The target was a bacterial CopC domain-containing protein.

Target sequence: MSENAAAAGDHMAMGGQAMGKERKGAPSMSLALKPAGPFAVGRSQAVALMLTDLATGKSMGPDDMAVAHTKKLHLLIIDGSLSDYQHIHPQYDPSKPGTWRFDFAPRFGRTYKVWADVTRPNGGQEYVGTEMVAGDQPAPKPSSAVATKAAADGLIFSLSFSGPLKVGQGAQGSIAIADGKTGQPFAGLQPIMGAFGHIVAFAGNWNSIEHVHPLGAEPTLETERGGPVIRFHIKPEQAGTLKLFAQIRANGRETIVPFTLTVQR

Starting nanobody, numbered sequentially along the chain: EVQLVESGGGVVQPGGSLRLSCAASGSVSSDYDMAWYRQAPGKQRELVALIFPNGRTISADSVKGRFTISRVNAKDTVYLQMNSLRPEDTALYYCYMLQMLPGDFDHYWGQGTLVTVSS

Modelled complex:
């Protein structure tokens, strides 16, 4: 939508424009997604994925990517109401060079935005975006009501920041985890993707993904445990509603915890 | 299976024009991207221009305003109109197709056509 069009002046296929981070000039990759058939709510559908290095025309396999957060390729998928967030790791198909595959089960018959999070072996991380149409139902407007507490899997999560969130200013965020029955701090978080939590944030206008940087030491052993506080850094680039999802692992279960925030101008 | 047949390369003086074409034949679907890439001696292959099924295009900054990519879907053919040619445009020009299929992709490269810009 707006950010891509303003930056590049050209348009990629469904992928190149709608995407999280501000761009300068032409994108370095294109992202194509092809489902094997139509999507249906609640039904898993196979999807093929290809990333193409636009400078060379090379379709990108595992050797063209560095491991980040324990995986080479991450998909961050969300519908227009900012409520059906899914984080998926496609599998490479060695029988079809350059092709990756994943399964997707939409919770709504709506358009989803998909960002591929890719790090090159010698370079920085890039989000490459596209749309994936799972139906024609309109999405409700995302709620703007601030929500900094959530409950899941018997735990309570409380989000706070070092100060008010303002466009262009870095801030440190903290998520405190407590046992929901006893109120005691919970320090039993298990490792997930090389951290004790993976955090992503989407601007309320659905047009961008905001970078979130985890703080603290990274676990290297499955037996390490984290909490009772997860800390991170964020520098919001859009004013207004910000939807944040924290993906955690506890008691052998992964869960995604949503929060809603407001970013001041 | 798809085959790409390139034509239109040759020798031309600076400031001249050439038109490259690339015709796809075989099991061509209705859903594919087409592109021209080029590789000069000693350099990496680089994008020249890309055209999507809906007609949108992307061109490298080095050729904007001089080269125009177009397609004729009824013939499964893509063209590259090259105007105001410079010696720096000398390269082997390759046609590329990404064919999109339900749940899959196929991609194809042509063998290349040589463009030489010299007096």
């Amino acid at each position: 939508m707006s950010e891509n069009a303003a930056a590049a002046g050209d348009h990629m296929a469904m992928g190149g424009q709608a995407m999280g981070k501000e761009r300068k000039g032409a994108p370095s990759m294109s992202l194509a997604l092809k489902p094997a058939g139509p999507f249906a709510v609640g039904r898993s559908q196979a999807v093929a994925l290809m990333l193409t290095d636009l400078a060379t025309g090379k379709s990108m396999g595992p050797d063209d990517m560095a491991v980040a957060h324990t995986k080479k390729l991450h998909l961050l998928i969300i519908d227009g109401s900012l409520s059906d967030y899914q984080h998926i790791h496609p599998q490479y198909d060695p029988s079809k060079p350059g092709t990756w595959r994943f399964d997707f089960a939409p919770r709504f018959g709506r358009t989803y935005k998909v960002w591929a999070d890719v790090t090159r072996p010698n370079g920085g991380q890039e989000y490459v975006g596209t749309e994936m149409v799972a139906g024609d139902q309109p999405a409700p407007k995302p709620s703007s009501a601030v929500a900094t507490k959530a409950a899941a899997d018997g735990l309570i999560f409380s989000l706070s920041f070092s100060g008010p969130l303002k466009v262009g200013q870095g801030a440190q965020g903290s998520i405190a985890i407590a046992d929901g029955k006893t109120g005691q701090p919970f320090a039993g978080l298990q490792p997930i993707m090389g951290a004790f939590g993976h955090i992503v944030a989407f601007a309320g206008n659905w047009n961008s993904i905001e970078h979130v940087h985890p703080l603290g030491a990274e676990p290297t052993l499955e037996t390490e445990r984290g909490g009772p506080v997860i800390r991170f850094h964020i520098k919001p680039e859009q004013a207004g509603t910000l939807k944040l999802f924290a993906q955690i692992r506890a008691n052998g279960r992964e869960t995604i915890v949503p929060f809603t925030l407001t970013v001041q101008r | 299976e798809v085959q790409l047949v390139e034509s239109g390369g040759g020798v031309v003086q600076p400031g001249g024009s050439l038109r490259l074409s690339c015709a796809a034949s075989g099991s061509v679907s209705s859903d594919y991207d087409m592109a021209w890439y080029r590789q000069a001696p000693g350099k990496q292959r680089e994008l020249v221009a890309l055209i999507f099924p809906n007609g949108r295009t992307i061109s490298a900054d080095s050729v904007k305003g001089r080269f125009t990519i177009s397609r004729v879907n009824a013939k499964d053919t893509v063209y590259l109109q090259m105007n105001s040619l410079r010696p720096e445009d000398t390269a082997l020009y390759y046609c590329y197709m990404l064919q999109m299929l339900p749940g899959d992709f196929d991609h194809y490269w042509g063998q290349g056509t040589l463009v030489t810009v010299s007096s």

All structures and outcomes here are computed predictions, not laboratory measurements.

The first design combined Arg56Asn and Phe105Pro, and we'd expect weaker binding than with the starting nanobody, our initial template. In CDR3, Phe105 had packed against the target's Ala32, Lys34, Ala48, Leu49 and Met50, with a backbone hydrogen bond to its Lys96. Arg56, in CDR2, had only grazed target Met12. The variant had no reliable pose. Losing the aromatic ring was the likelier cause, although the paired replacements could not be separated.

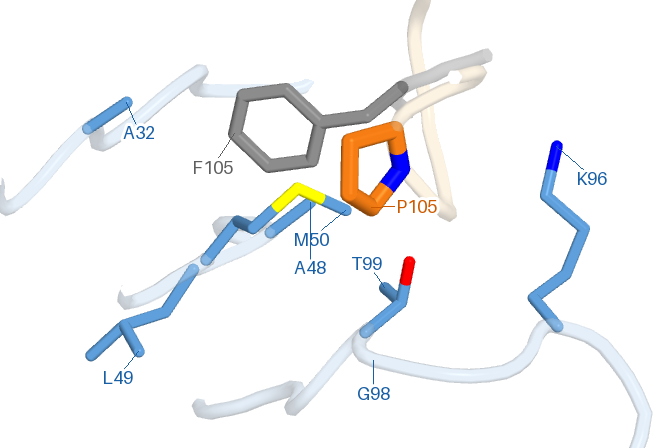
Phe105Pro, overlaid on the template's pose near target Ala32, Ala48, Leu49 and Met50, with the old side chain gray, the new one orange and target residues blue. Here and below, any dashes link polar atoms that lie close in one sampled model; only those that persist from model to model count as bonds in the text.

The Leu98Gly variant was predicted to bind less strongly than the template. Leu98, in CDR3, had rested against target Met50, and without it no convincing pose emerged. Glycine has no side chain and loosens the backbone, so either lost packing or a floppier loop could have been responsible.

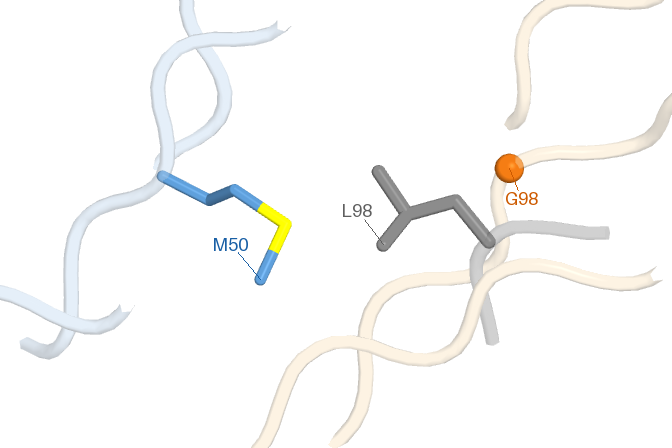
Leu98Gly beside target Met50.

Against the target, Gly103Ile made for a better predicted binder. Gly103, in CDR3, had formed backbone hydrogen bonds with target Lys34, Pro35 and Arg101. Isoleucine kept the bond to Arg101 and packed against Ala36, Ala46, Val47 and Ala48. The binder's framework residues Tyr37 and Leu47 also gained contacts with target Leu54, while its Asp104 lost a salt bridge to target Arg101. Covering a nonpolar patch apparently outweighed the lost polar contacts, and this design became the template.

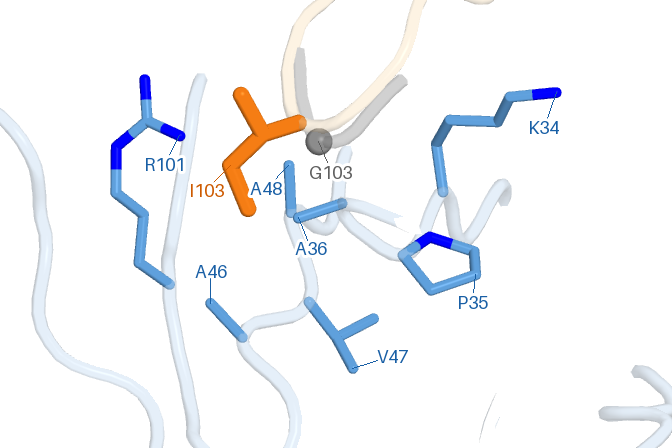
Gly103Ile near target Ala36, Ala46, Val47, Ala48 and Arg101.

In silico, the Phe105Ala variant's affinity declined sharply relative to the template. A methyl group replaced the ring that had spanned the target's strands around Ala32 and Ala48, and the complex could no longer be modelled with confidence. This time the replacement stood alone, pointing to Phe105 as an anchor.

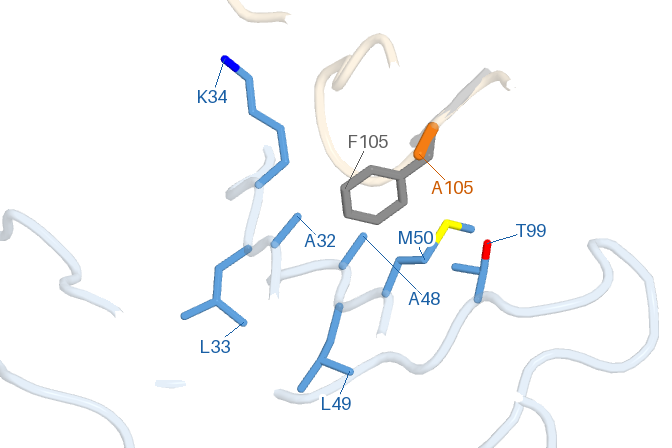
Phe105Ala, overlaid on the template's pose near target Ala32, Lys34, Ala48 and Met50.

As a variant of the template, Ser59Lys with Tyr96His was predicted to be a stronger binder. Neither serine nor lysine at CDR2 position 59 made a lasting contact. In CDR3, Tyr96 had brushed target Thr52 and Gly57, and histidine brushed only Gly57. These contacts did not explain the gain, and neither replacement could claim it alone. Both were carried forward.

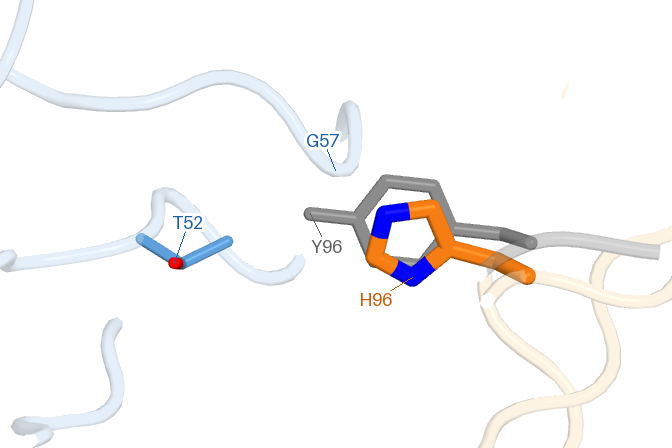
Tyr96His beside target Thr52 and Gly57.

For the Asp31Thr variant, we'd expect binding to be much weaker than the template's. Asp31, in CDR1, had formed a salt bridge with target Lys34. Threonine can hydrogen bond but has no charge to pair with lysine, which may be why no dependable pose was found.

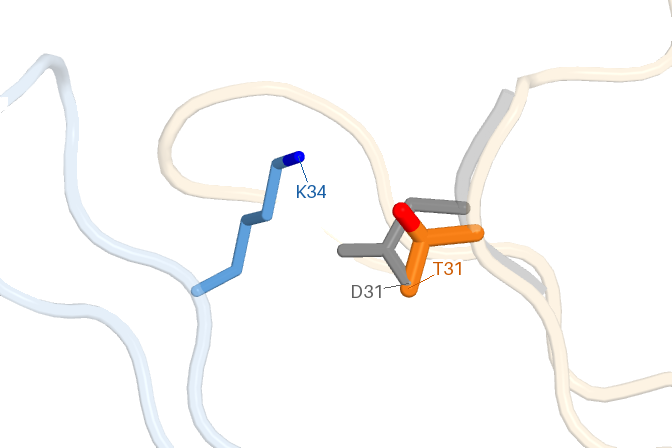
Asp31Thr beside target Lys34.

The Phe105Met variant was expected to bind far less strongly. The template's phenylalanine lay against target Ala32, Leu33, Lys34, Ala48, Leu49 and Met50, whereas methionine gave no trustworthy pose. Methionine is sizeable and hydrophobic but flexible, so the site seemed to need the flat, rigid shape of a ring as well.

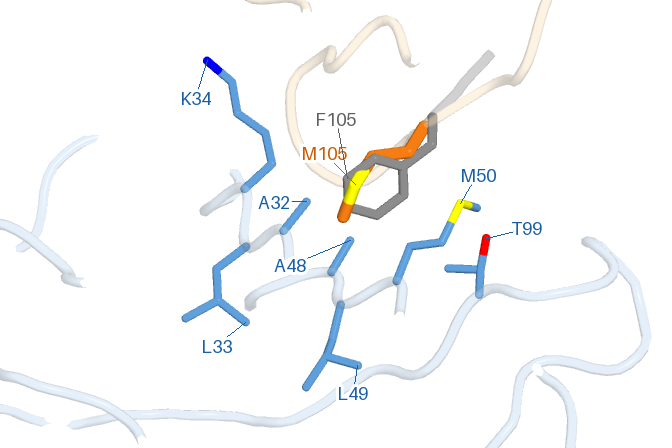
Phe105Met among target Ala32, Leu33, Lys34, Ala48, Leu49 and Met50.

Against the target, Leu98Phe made for a much worse predicted binder. Leucine's contact with target Met50 gave way to an uncertain pose. Since both glycine and phenylalanine had fared poorly here, the position appeared to suit a medium-sized aliphatic side chain, with the ring perhaps too bulky.

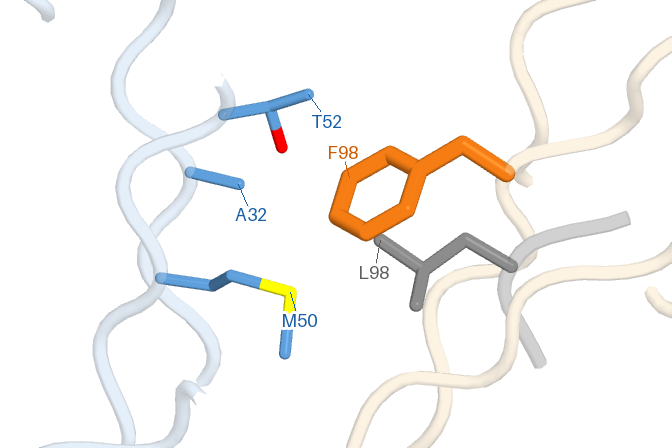
Leu98Phe near target Ala32, Met50 and Thr52.

In silico, the affinity of the Ile103Gly and His107Gly double variant fell steeply. It gave up both the isoleucine's packing around target Ala36 and Val47 and the CDR3 histidine's contact with target Met50, leaving no credible pose. The earlier gain from Ile103 suggested that reversing it contributed, but the cost of His107Gly was not isolated.

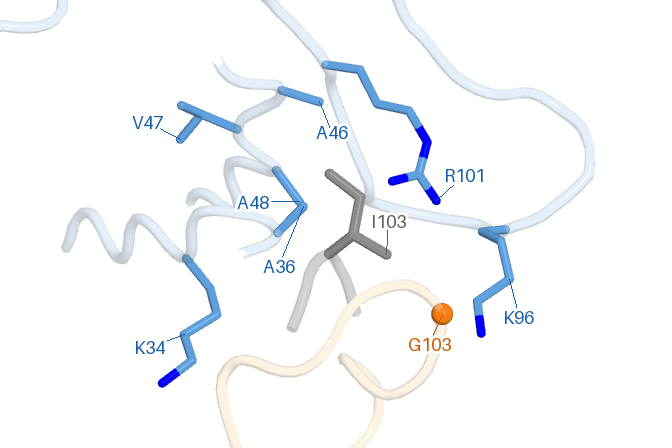
Ile103Gly, overlaid on the template's pose near target Ala36, Ala46, Val47 and Ala48.

As a variant of the template, His107Leu was a stronger binder in the prediction. Histidine had packed on target Met50, and leucine reached both Met50 and target Ser59. Elsewhere, the binder's His96 gained packing and a hydrogen bond with the backbone of target Gly57, and Ile103 added contact with target Pro35. A nonpolar side chain plausibly suited the methionine better and helped seat the loop. Leu107 joined the template.

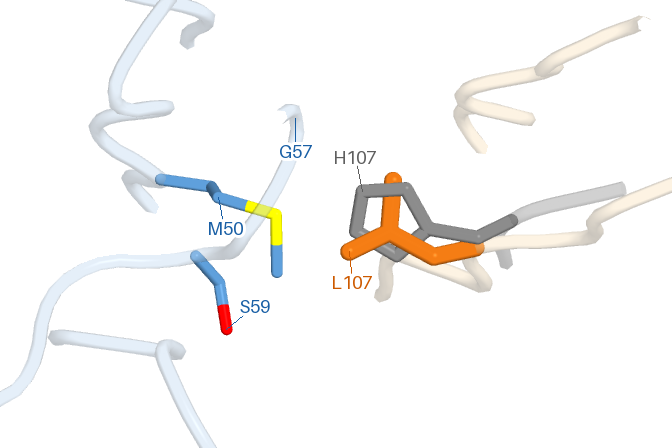
His107Leu near target Met50, Gly57 and Ser59.

For the variant with Leu101Lys and Asp104Glu, both in CDR3, we'd expect stronger binding than the template's. Position 101 only skimmed target Lys34, before and after. Asp104 had formed a salt bridge with target Lys96, but glutamate found no steady partner. The pose shifted, so that the binder's Asp106 and Phe105 also lost their links to Lys96, while Ile103 gained packing on target Val47 and Ala48. That packing may have mattered more than the lost polar contacts. The pair was kept, with the credit undivided.

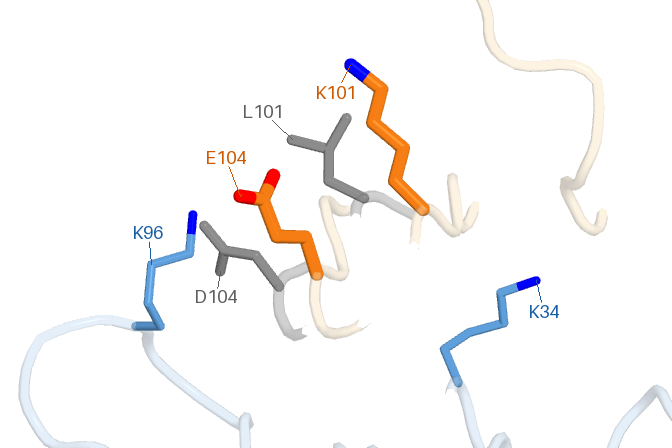
Asp104Glu and Leu101Lys, with target Lys34 and Lys96.

The Ile103Asp variant was predicted to bind less strongly. Isoleucine had packed on target Pro35, Ala36, Val47 and Ala48, with backbone hydrogen bonds to Lys34 and Arg101. Aspartate retained only the bond to Arg101. The pose moved, and despite some new packing elsewhere, Phe105 lost target Leu33 and Leu107 lost target Met50. As with glycine, the nonpolar patch lacked a hydrophobic partner, and a charge was probably unwelcome beside it.

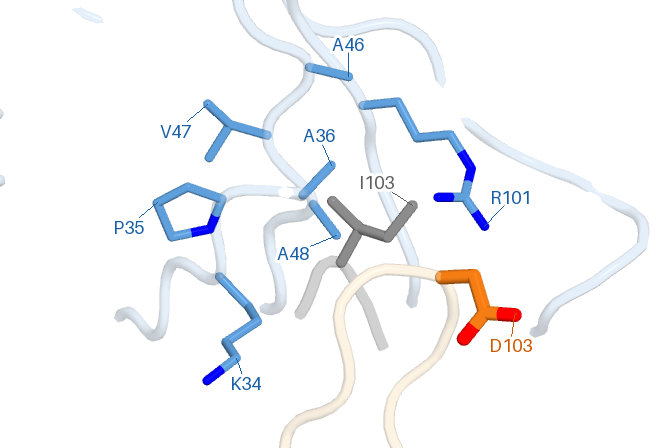
Ile103Asp near target Pro35, Ala36, Val47, Ala48 and Arg101.

Against the target, Asp31Gly with Arg56Pro made for a far worse predicted binder. The salt bridge from Asp31 to target Lys34 disappeared, as did the packing of Arg56 on target Ala13. Although Leu98 regained contact with target Met50, the binder's Met100 and Ile103 lost interactions with Lys34, and Pro102 left target Ala36. The result fitted a need for charge at position 31, though the proline may also have hurt.

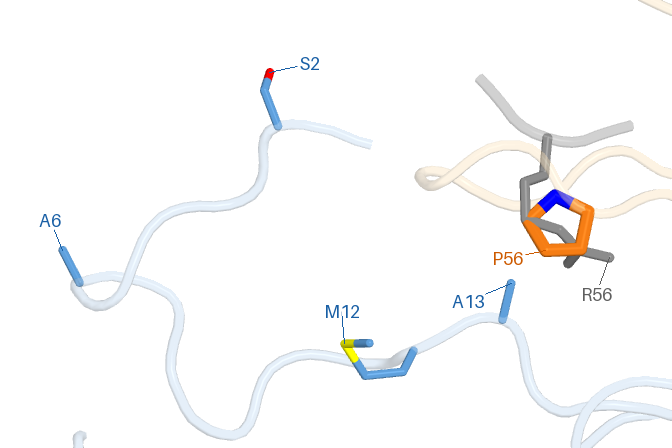
Arg56Pro near target Ser2, Ala6, Met12 and Ala13.

In silico, the affinity of the variant pairing Asp31Thr with Asp106Asn dropped far below the template's. Here Thr31 did hydrogen bond to target Lys34, and CDR3 position 106 made no stable contact as either residue. Some packing appeared elsewhere, but Ile103 lost target Val47, and Leu107 lost target Met50 and Ser59. Together with the earlier result for Asp31Thr alone, this suggested that a neutral hydrogen bond was a poor substitute for the salt bridge.

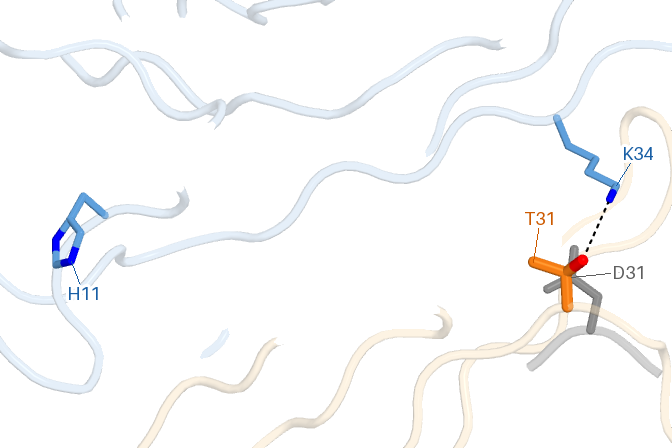
Asp31Thr near target His11 and Lys34.

The best design overall was therefore the template carrying Ser59Lys, Tyr96His, Leu101Lys, Gly103Ile, Asp104Glu and His107Leu. It was predicted to bind far better than the starting nanobody, with a confidently modelled interface.

Final sequence: EVQLVESGGGVVQPGGSLRLSCAASGSVSSDYDMAWYRQAPGKQRELVALIFPNGRTIKADSVKGRFTISRVNAKDTVYLQMNSLRPEDTALYYCHMLQMKPIEFDLYWGQGTLVTVSS

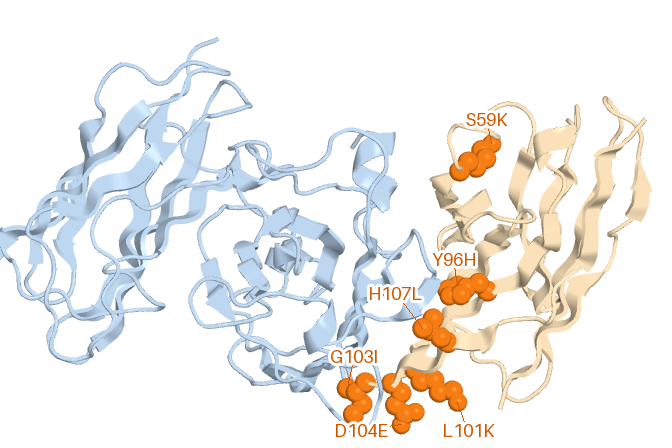
The whole final complex, with the target pale blue, the binder pale orange and side chains that differ from the start as orange spheres.

The predictions favored a binder whose CDR3 covered the target's strands with well-fitted hydrophobic side chains: phenylalanine at 105 across target Ala32 to Lys34 and Ala48 to Met50, isoleucine at 103 against Pro35, Ala36, Val47 and Ala48, and leucine at 107 against Met50. They also favored a negative charge at binder position 31 to pair with target Lys34, and leucine at 98, even though it made no steady contact in the final pose. The binder's Tyr37, Leu47, His96 and Trp109 supported this core along the target's Leu54 to Gly57, while salt bridges to target Lys96 and Arg101 appeared dispensable. The changes to avoid were removing the charge at 31, losing the ring at 105, placing glycine or aspartate at 103, and making 98 much smaller or bulkier.